The target was the bacterial ribosome maturation factor RimM.

Target sequence: MSQDQLISIGEIYREHGVHGDVKVYVYNPDSQVLKKGGQLQITKENGDSFTSKILQIKPLQKWFLVSFDGIDTMEKAQSLRKASLQVESAQLSRPKKGEYYFFDLVGFEVVTPAKKILGKLKGMTHGGGQGVFILETDSGKEMLVPIVSGWICKVEKENKILVIDIPEGLEEINT

Starting binder: MSEKTRERLLLYFSYLIKNLDFLPGASDGLIKIYDEIKKAKSEKEFMRLGKKFVKKYKEIIKENGLEKSDGSYVRIN

Predicted starting complex, target first:
Amino acid sequence: MSQDQLISIGEIYREHGVHGDVKVYVYNPDSQVLKKGGQLQITKENGDSFTSKILQIKPLQKWFLVSFDGIDTMEKAQSLRKASLQVESAQLSRPKKGEYYFFDLVGFEVVTPAKKILGKLKGMTHGGGQGVFILETDSGKEMLVPIVSGWICKVEKENKILVIDIPEGLEEINT
Amino acid sequence: MSEKTRERLLLYFSYLIKNLDFLPGASDGLIKIYDEIKKAKSEKEFMRLGKKFVKKYKEIIKENGLEKSDGSYVRIN
């Protein structure tokens, strides 16, 4: 287990109210850190970082409403817009069957069930649902593939291959 | 294009719209393009509009900092 790797588990969208609360988009809501008393690193957009503790957390629609220790004014909360919430990899919950951390999949070759090479897994979005994979094709273009079980067929971790069934024409519309 | 392919691509576009539901107003331009895609009368027009849709989506995720390369937890079931 690499103890030196910081992993982003969410992002601060913006302040909520006048007492320092923030709306947070959480990539993994089952994380052991996402509870009262959880400790994590906050890395601001400008690169400055500090450790803080969750004082309160509750669901708010597609976000979580979070209070952090030391963040008790609207101004302080505003300064955290787009900040990353990071933990050491040791703090992450173990994946359940059929679940993966994206950092374990980065760089995988992406193929169709018919073995056509689509590209390499470069990144993903966060947002509604489980998000969207971003593949880098051989031509250097980005191809967007939704993260849904009907499209994602299997993960071959030993071979570093991700098998994805896509509709005809999807490659063309992503150029 | 087959009707099955058309249906799968329409689901793709609608998924991308829903992916932005957490940001008020972010998907408004995509919804307009999606409505045009549904009315397309030819494969050529459908594909042209699909490219326009995807280009717009890519712009939106970049403008809002939604592209990440680590940290996310995905469920494949």
């Amino acid at each position: 287990m690499s103890q030196d790797q910081l992993i982003s588990i969410g992002e601060i969208y913006r302040e909520h109210g006048v007492h320092g609360d923030v709306k947070v988009y959480v990539y993994n809501p089952d994380s052991q850190v996402l509870k009262k008393g959880g400790q994590l690193q906050i890395t601001k957009e400008n690169g400055d970082s500090f450790t803080s503790k969750i004082l309160q957390i509750k669901p708010l629609q597609k976000w979580f409403l979070v209070s952090f220790d030391g963040i008790d004014t609207m101004e302080k909360a505003q300064s955290l817009r787009k900040a990353s919430l990071q933990v050491e990899s040791a703090q992450l919950s173990r994946p359940k069957k059929g679940e993966y951390y994206f950092f374990d999949l980065v760089g995988f070759e992406v193929v169709t069930p018919a073995k056509k090479i689509l590209g390499k897994l470069k990144g993903m979005t966060h947002g509604g649902g489980q998000g969207v994979f971003i593949l880098e094709t051989d031509s250097g273009k980005e191809m967007l593939v939704p993260i849904v079980s009907g499209w994602i067929c299997k993960v071959e971790k030993e071979n570093k291959i991700l098998v994805i069934d896509i509709p005809e024409g999807l490659e063309e519309i992503n150029t | 294009m087959s009707e099955k392919t058309r249906e799968r691509l329409l689901l793709y576009f609608s998924y991308l719209i829903k992916n932005l539901d957490f940001l008020p107003g972010a998907s408004d331009g995509l919804i307009k393009i999606y409505d045009e895609i549904k009315k397309a009368k030819s494969e050529k027009e459908f594909m042209r509009l699909g490219k326009k849709f995807v280009k717009k989506y890519k712009e939106i995720i970049k403008e809002n900092g939604l592209e990440k390369s680590d940290g996310s937890y995905v469920r494949i079931n």

All structures and binding effects described here were computed rather than measured.

## Mutant 1

Y12->F, N19->Q, F22->Y and L66->W were together predicted to be neutral for affinity, leaving the starting design as the reference. In the binder's first helix, F12 lost the hydroxyl's hydrogen bonds to target L144 and N174 but stayed against L144, P146 and L170. Q19 reached target T125, and loop residue Y22 added target Y25, perhaps offsetting W66's loss of target H126.

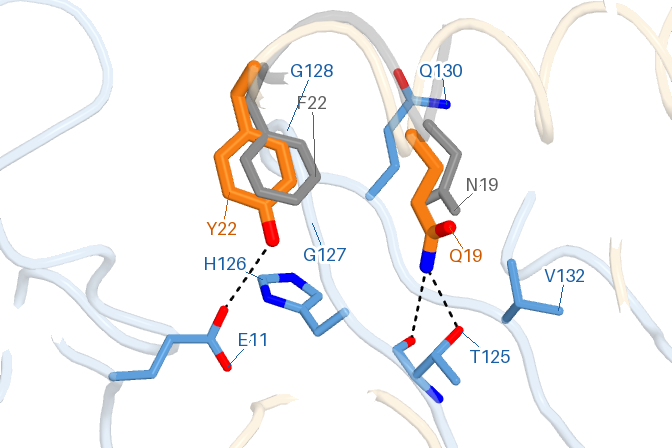
N19->Q and F22->Y near target T125, G127 and V132, with old side chains gray, new ones orange and target residues blue. Dashes in these pictures mark polar contacts in a single prediction; only those that persist from model to model count as bonds in the text.

## Mutant 2

F22->M, L66->E and S69->N seemed to leave predicted binding unchanged. The flexible M22 added contacts with target Y25 and W63, and N69 made a backbone hydrogen bond to target S8. However, E66, in the loop after helix 3, left target H126 and sat near E142, where like charges may have cancelled any gain.

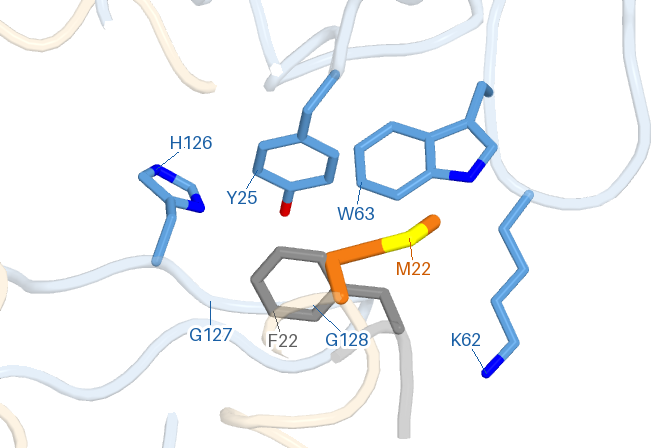
F22->M with target Y25, K62, W63 and G127.

## Mutant 3

The predicted affinity conferred by R8->H, Y15->N and G50->T trailed that of the reference. In helix 1, R8 had formed a salt bridge with target D165, which the shorter, largely uncharged histidine did not replace. N15 hydrogen-bonded to target Q130 but gave up the tyrosine's packing against V132 and V148. T50, in helix 3, gained contact with target I173, apparently without compensating.

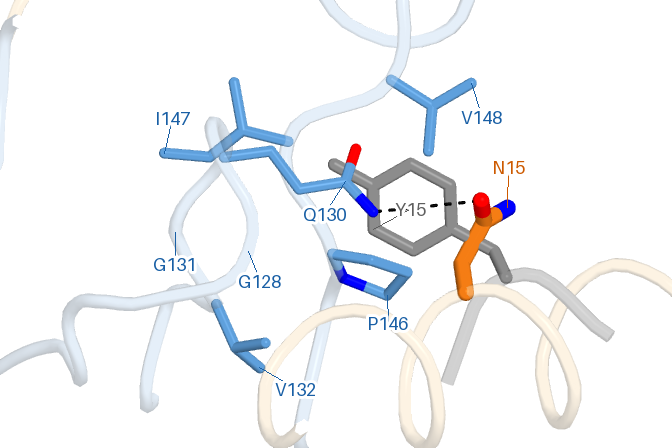
Y15->N with target Q130, V132, P146 and V148.

## Mutant 4

The Y15->F, N19->D and F22->I substitutions had no net effect on computed affinity. F15 stayed against target P146 and V148 but lacked the hydroxyl's bonds to the G131 and I147 backbone. D19 found hydrogen bonds to target T125 and G131, and I22 spread onto target Y25 and W63, so losses and gains may have balanced.

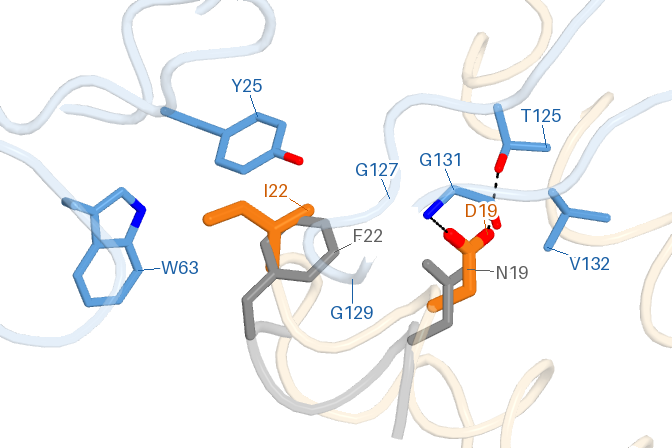
N19->D and F22->I with target Y25, W63, T125 and G131.

## Mutant 5

R8->Y, K51->H, K68->W and Y73->W appeared to hurt predicted binding. Three salt bridges disappeared: binder R8 to target D165, helix 3 residue K51 to target E172, and loop residue K68 to target E11. On the binder's strand, W73 kept the tyrosine's packing and added a hydrogen bond to target N28, making the lost charge pairs the likelier cause.

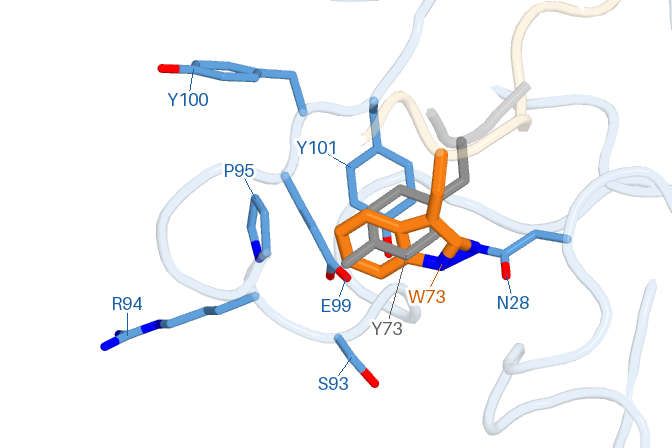
Y73->W with target N28, P95, E99 and Y101.

## Mutant 6

With Y12->F, F22->H and D70->K, predicted affinity exceeded the reference's, and this mutant became the new reference. F12 again traded hydrogen bonds for purely nonpolar contact with target L144, P146 and L170. H22 lay against target Y25 and G127, with a backbone hydrogen bond to W63, while loop residue K70 lost the aspartate's bond to target S8. The contacts do not readily explain the gain, and Y12->F had also appeared in a neutral mutant.

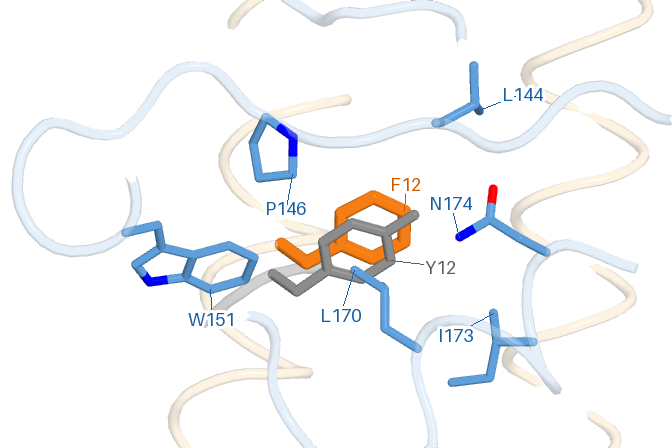
Y12->F with target L144, P146, L170 and N174.

## Mutant 7

The R8->F, N19->Y, E63->R and S72->M substitutions sharply reduced predicted affinity. F8 packed against target W151, P167 and L170 but could not pair with D165, and nearby binder residues T5 and L9 lost contacts. The bulky Y19 forfeited the asparagine's hydrogen bonds to target T125 and Q130. R63, in helix 3, lost a backbone bond to target K82, while loop residue M72 added target M124. Extra hydrophobic contact seemed a poor exchange for polar anchors.

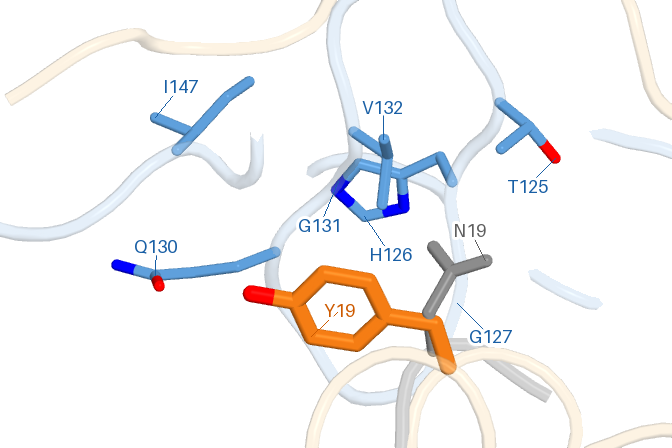
N19->Y with target T125, G127, Q130 and V132.

## Mutant 8

F12->Y, Y15->A, N19->P and Y73->L looked unfavorable for modelled binding. Y12 recovered its hydrogen bonds, but A15 retained only target P146 from a broad patch. P19, a poor residue for a helix, lost the bonds to target T125 and Q130, and L73 lost those to target S8, N28 and Y101. The blame could not be pinned on any one change.

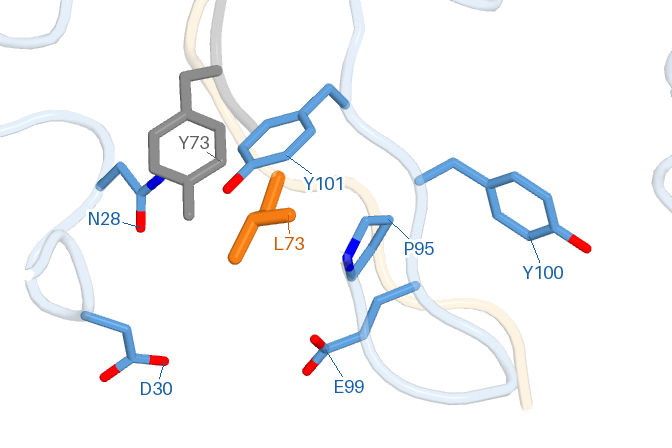
Y73->L with target N28, E99 and Y101, the old binder superposed on the new pose.

## Mutant 9

The affinity computed for D21->E, K51->A and Y57->F fell below the reference's. Loop residue E21 preserved its backbone bond to target K62, so the helix 3 changes were the more plausible cause. A51 lost the salt bridge to target E172 and most contact with I173, and F57 lacked the hydroxyl that had bonded to target T125.

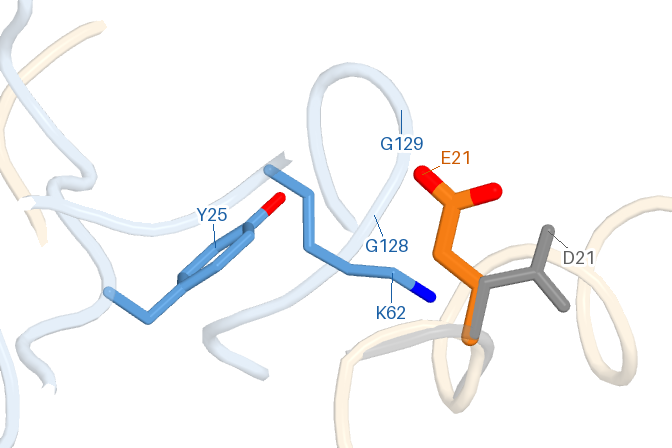
D21->E with target Y25, K62 and G128.

## Mutant 10

The N19->Q, H22->V, I61->Y and Y73->M substitutions lowered predicted affinity. Q19 bonded to target G128 and G131 instead of T125 and Q130, and V22 lost the backbone bond to target W63. M73 still packed against target Y101 but made none of the tyrosine's hydrogen bonds. A new bond from Y61, in helix 3, to target E142 apparently did not make up the difference.

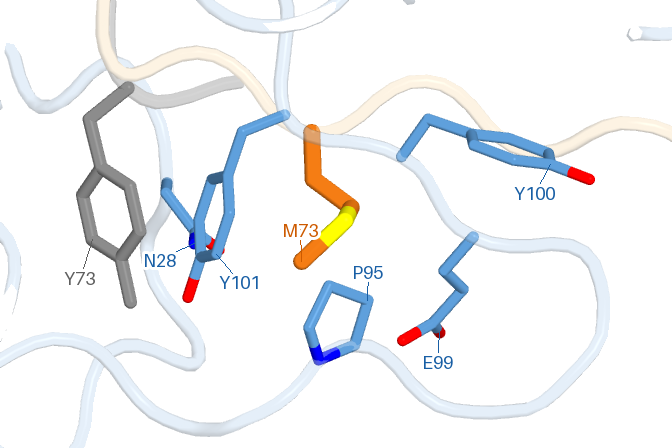
Y73->M with target P95, E99 and Y101, the old binder overlaid on the new pose.

## Mutant 11

L11->V, K18->S, K62->F and N77->Q seemed neutral in the binding prediction. In helix 1, V11 picked up target V148, and S18 touched target Q130 as the lysine had. Binder position 62 had no persistent target contact with either side chain, and the terminal residue 77 only grazed the surface, which probably explains the tolerance.

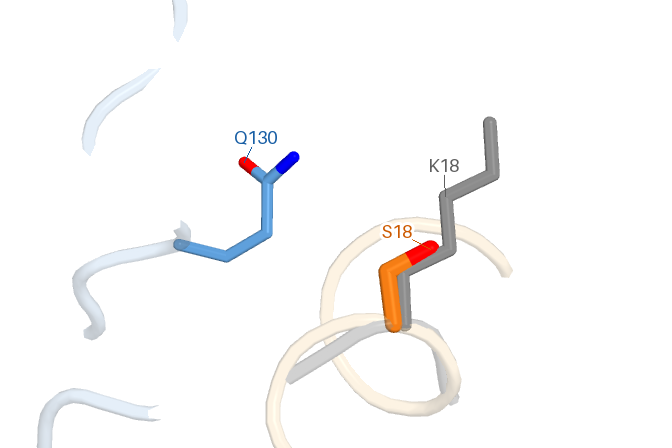
K18->S beside target Q130.

## Mutant 12

K18->M, N19->S, S69->L and I76->M gave a predicted affinity short of the reference's. M18 stayed on target Q130 and L69 gained target F102, but the short S19 lost the hydrogen bonds to target T125 and Q130, a plausible cost. Near the binder's end, M76 shifted its backbone pairing from target Y100 to G98 and lay against I152 and V155.

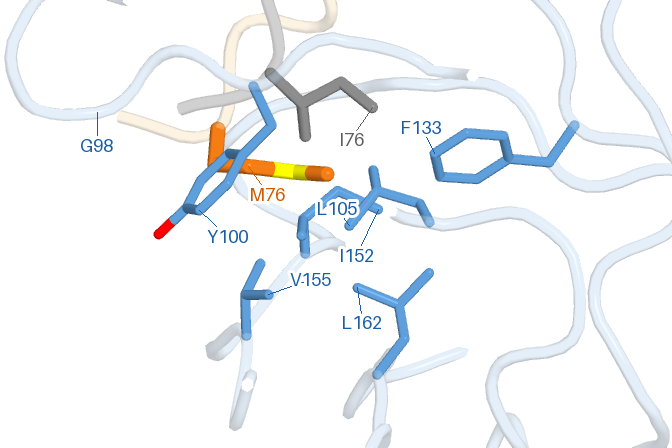
I76->M with target Y100, F133, I152 and V155, the old binder superposed on the new pose.

## Mutant 13

The K18->F, L66->I and E67->S substitutions weakened computed binding. F18 retained target Q130, while I66 largely lost the leucine's contact with target T125. S67 removed a negative charge near target E142, which might have been expected to help. These local changes explain little, although binder Y15 also lost contacts with target G131, V132 and I147.

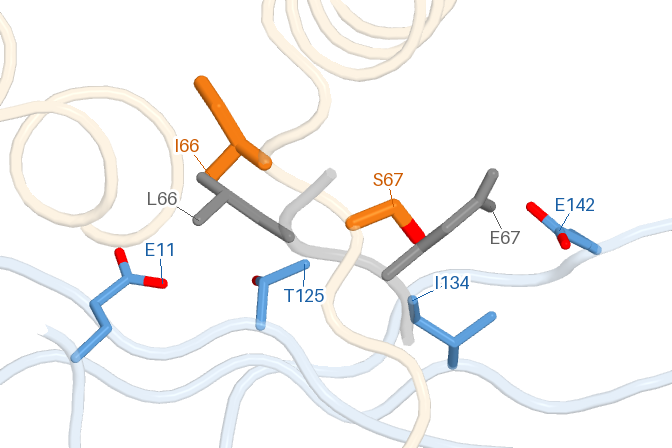
L66->I and E67->S with target T125, I134 and E142.

## Mutant 14

F12->Y, D21->L and L23->Q appeared to set predicted binding back. Y12 regained its hydrogen bonds to target L144 and N174, with no evident benefit. In the loop after helix 1, L21 lost the backbone bond to target K62, and the polar Q23 left the ring of target Y13 for G127, which may have loosened this segment.

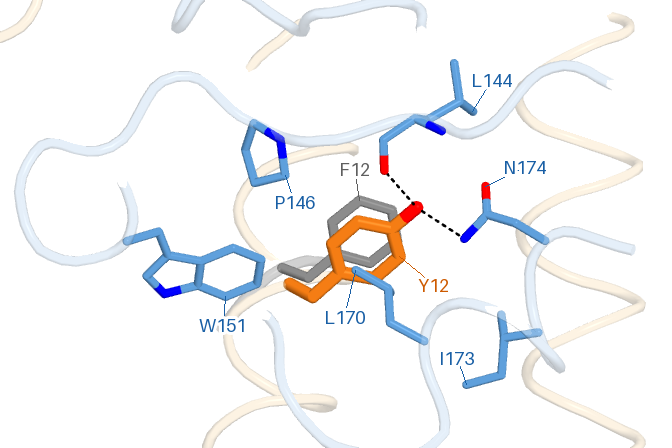
F12->Y with target L144, W151, L170 and N174.

## Mutant 15

The predicted affinity conferred by Y15->A, K68->N, S69->A and S72->A surpassed the reference's, and this mutant took its place. A15 shed the tyrosine's hydrogen bonds, touching only target Q130 and P146. The loop before the binder's strand, however, engaged closely. N68, replacing a lysine that by then had no lasting contact, made backbone bonds to target S8 and M124. A69 also paired with the M124 backbone and A72 with that of target F102, and both packed against target Y27. Because Y15->A had appeared in a weaker mutant, the loop was the likelier source of the gain, its compact side chains perhaps letting the main chains meet.

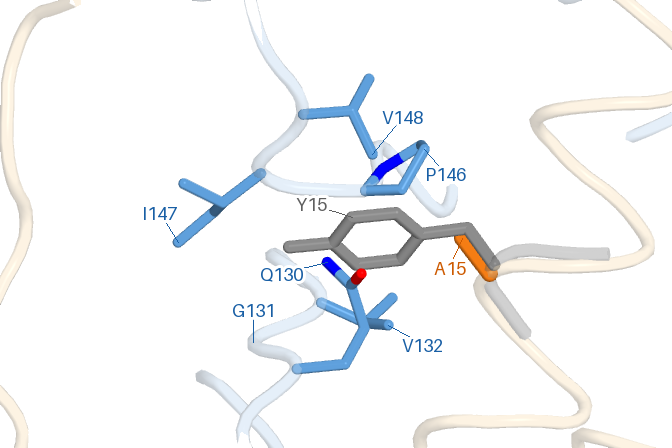
Y15->A with target Q130, V132, P146 and V148.

## Mutant 16

The F12->E, E67->I, K70->R and A72->F substitutions diminished predicted affinity. E12 lost target L144 and put a charge against the nonpolar P146 and L170, probably at a cost. I67 lost its backbone bond to target M124, as did neighboring binder A69. R70 exchanged a bond to target S8 for one to Q5, while F72 preserved the alanine's contacts.

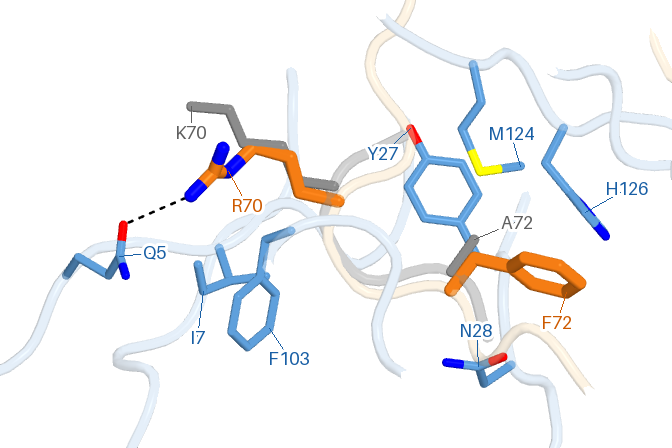
K70->R and A72->F with target Q5, Y27, F103 and M124.

## What the predictions favor

Mutant 15 was the best design, with a confidently modelled interface and predicted binding far better than the start's. It carried Y12->F, F22->H and D70->K, followed by Y15->A, K68->N, S69->A and S72->A.

Final binder: MSEKTRERLLLFFSALIKNLDHLPGASDGLIKIYDEIKKAKSEKEFMRLGKKFVKKYKEIIKENGLENAKGAYVRIN

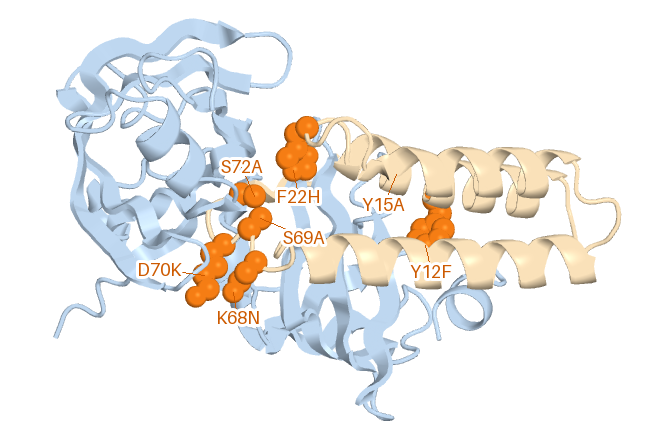
The final complex, target pale blue and binder pale orange, with side chains that differ from the start as orange spheres.

Since substitutions always came in groups, the preferences at individual positions are inferences. The predictions favor nonpolar binder residues at 9, 12, 13, 47 and 54 against the target surface formed by L144, P146, L170 and I173, with phenylalanine at 12. Alongside these they favor positive charges at binder 8 and 51, paired with target D165 and E172. Every mutant that replaced either fared worse.

Around target T125 and Q130, the predictions favor hydrogen bonding from binder N19 and Y57, although position 15 did not need an aromatic ring. Binder 22 accepted several side chains, with histidine in the best design, and L23 covered target Y13. At the far end, they favor a loop with N68, A69 and A72 whose backbone pairs with target S8, F102 and M124, followed by Y73 against target N28 and Y101 and the nonpolar V74 and I76.

The changes to avoid, on these predictions, are removing either salt bridge, placing a charge at binder 12, putting tyrosine, proline or serine at 19, and replacing Y73.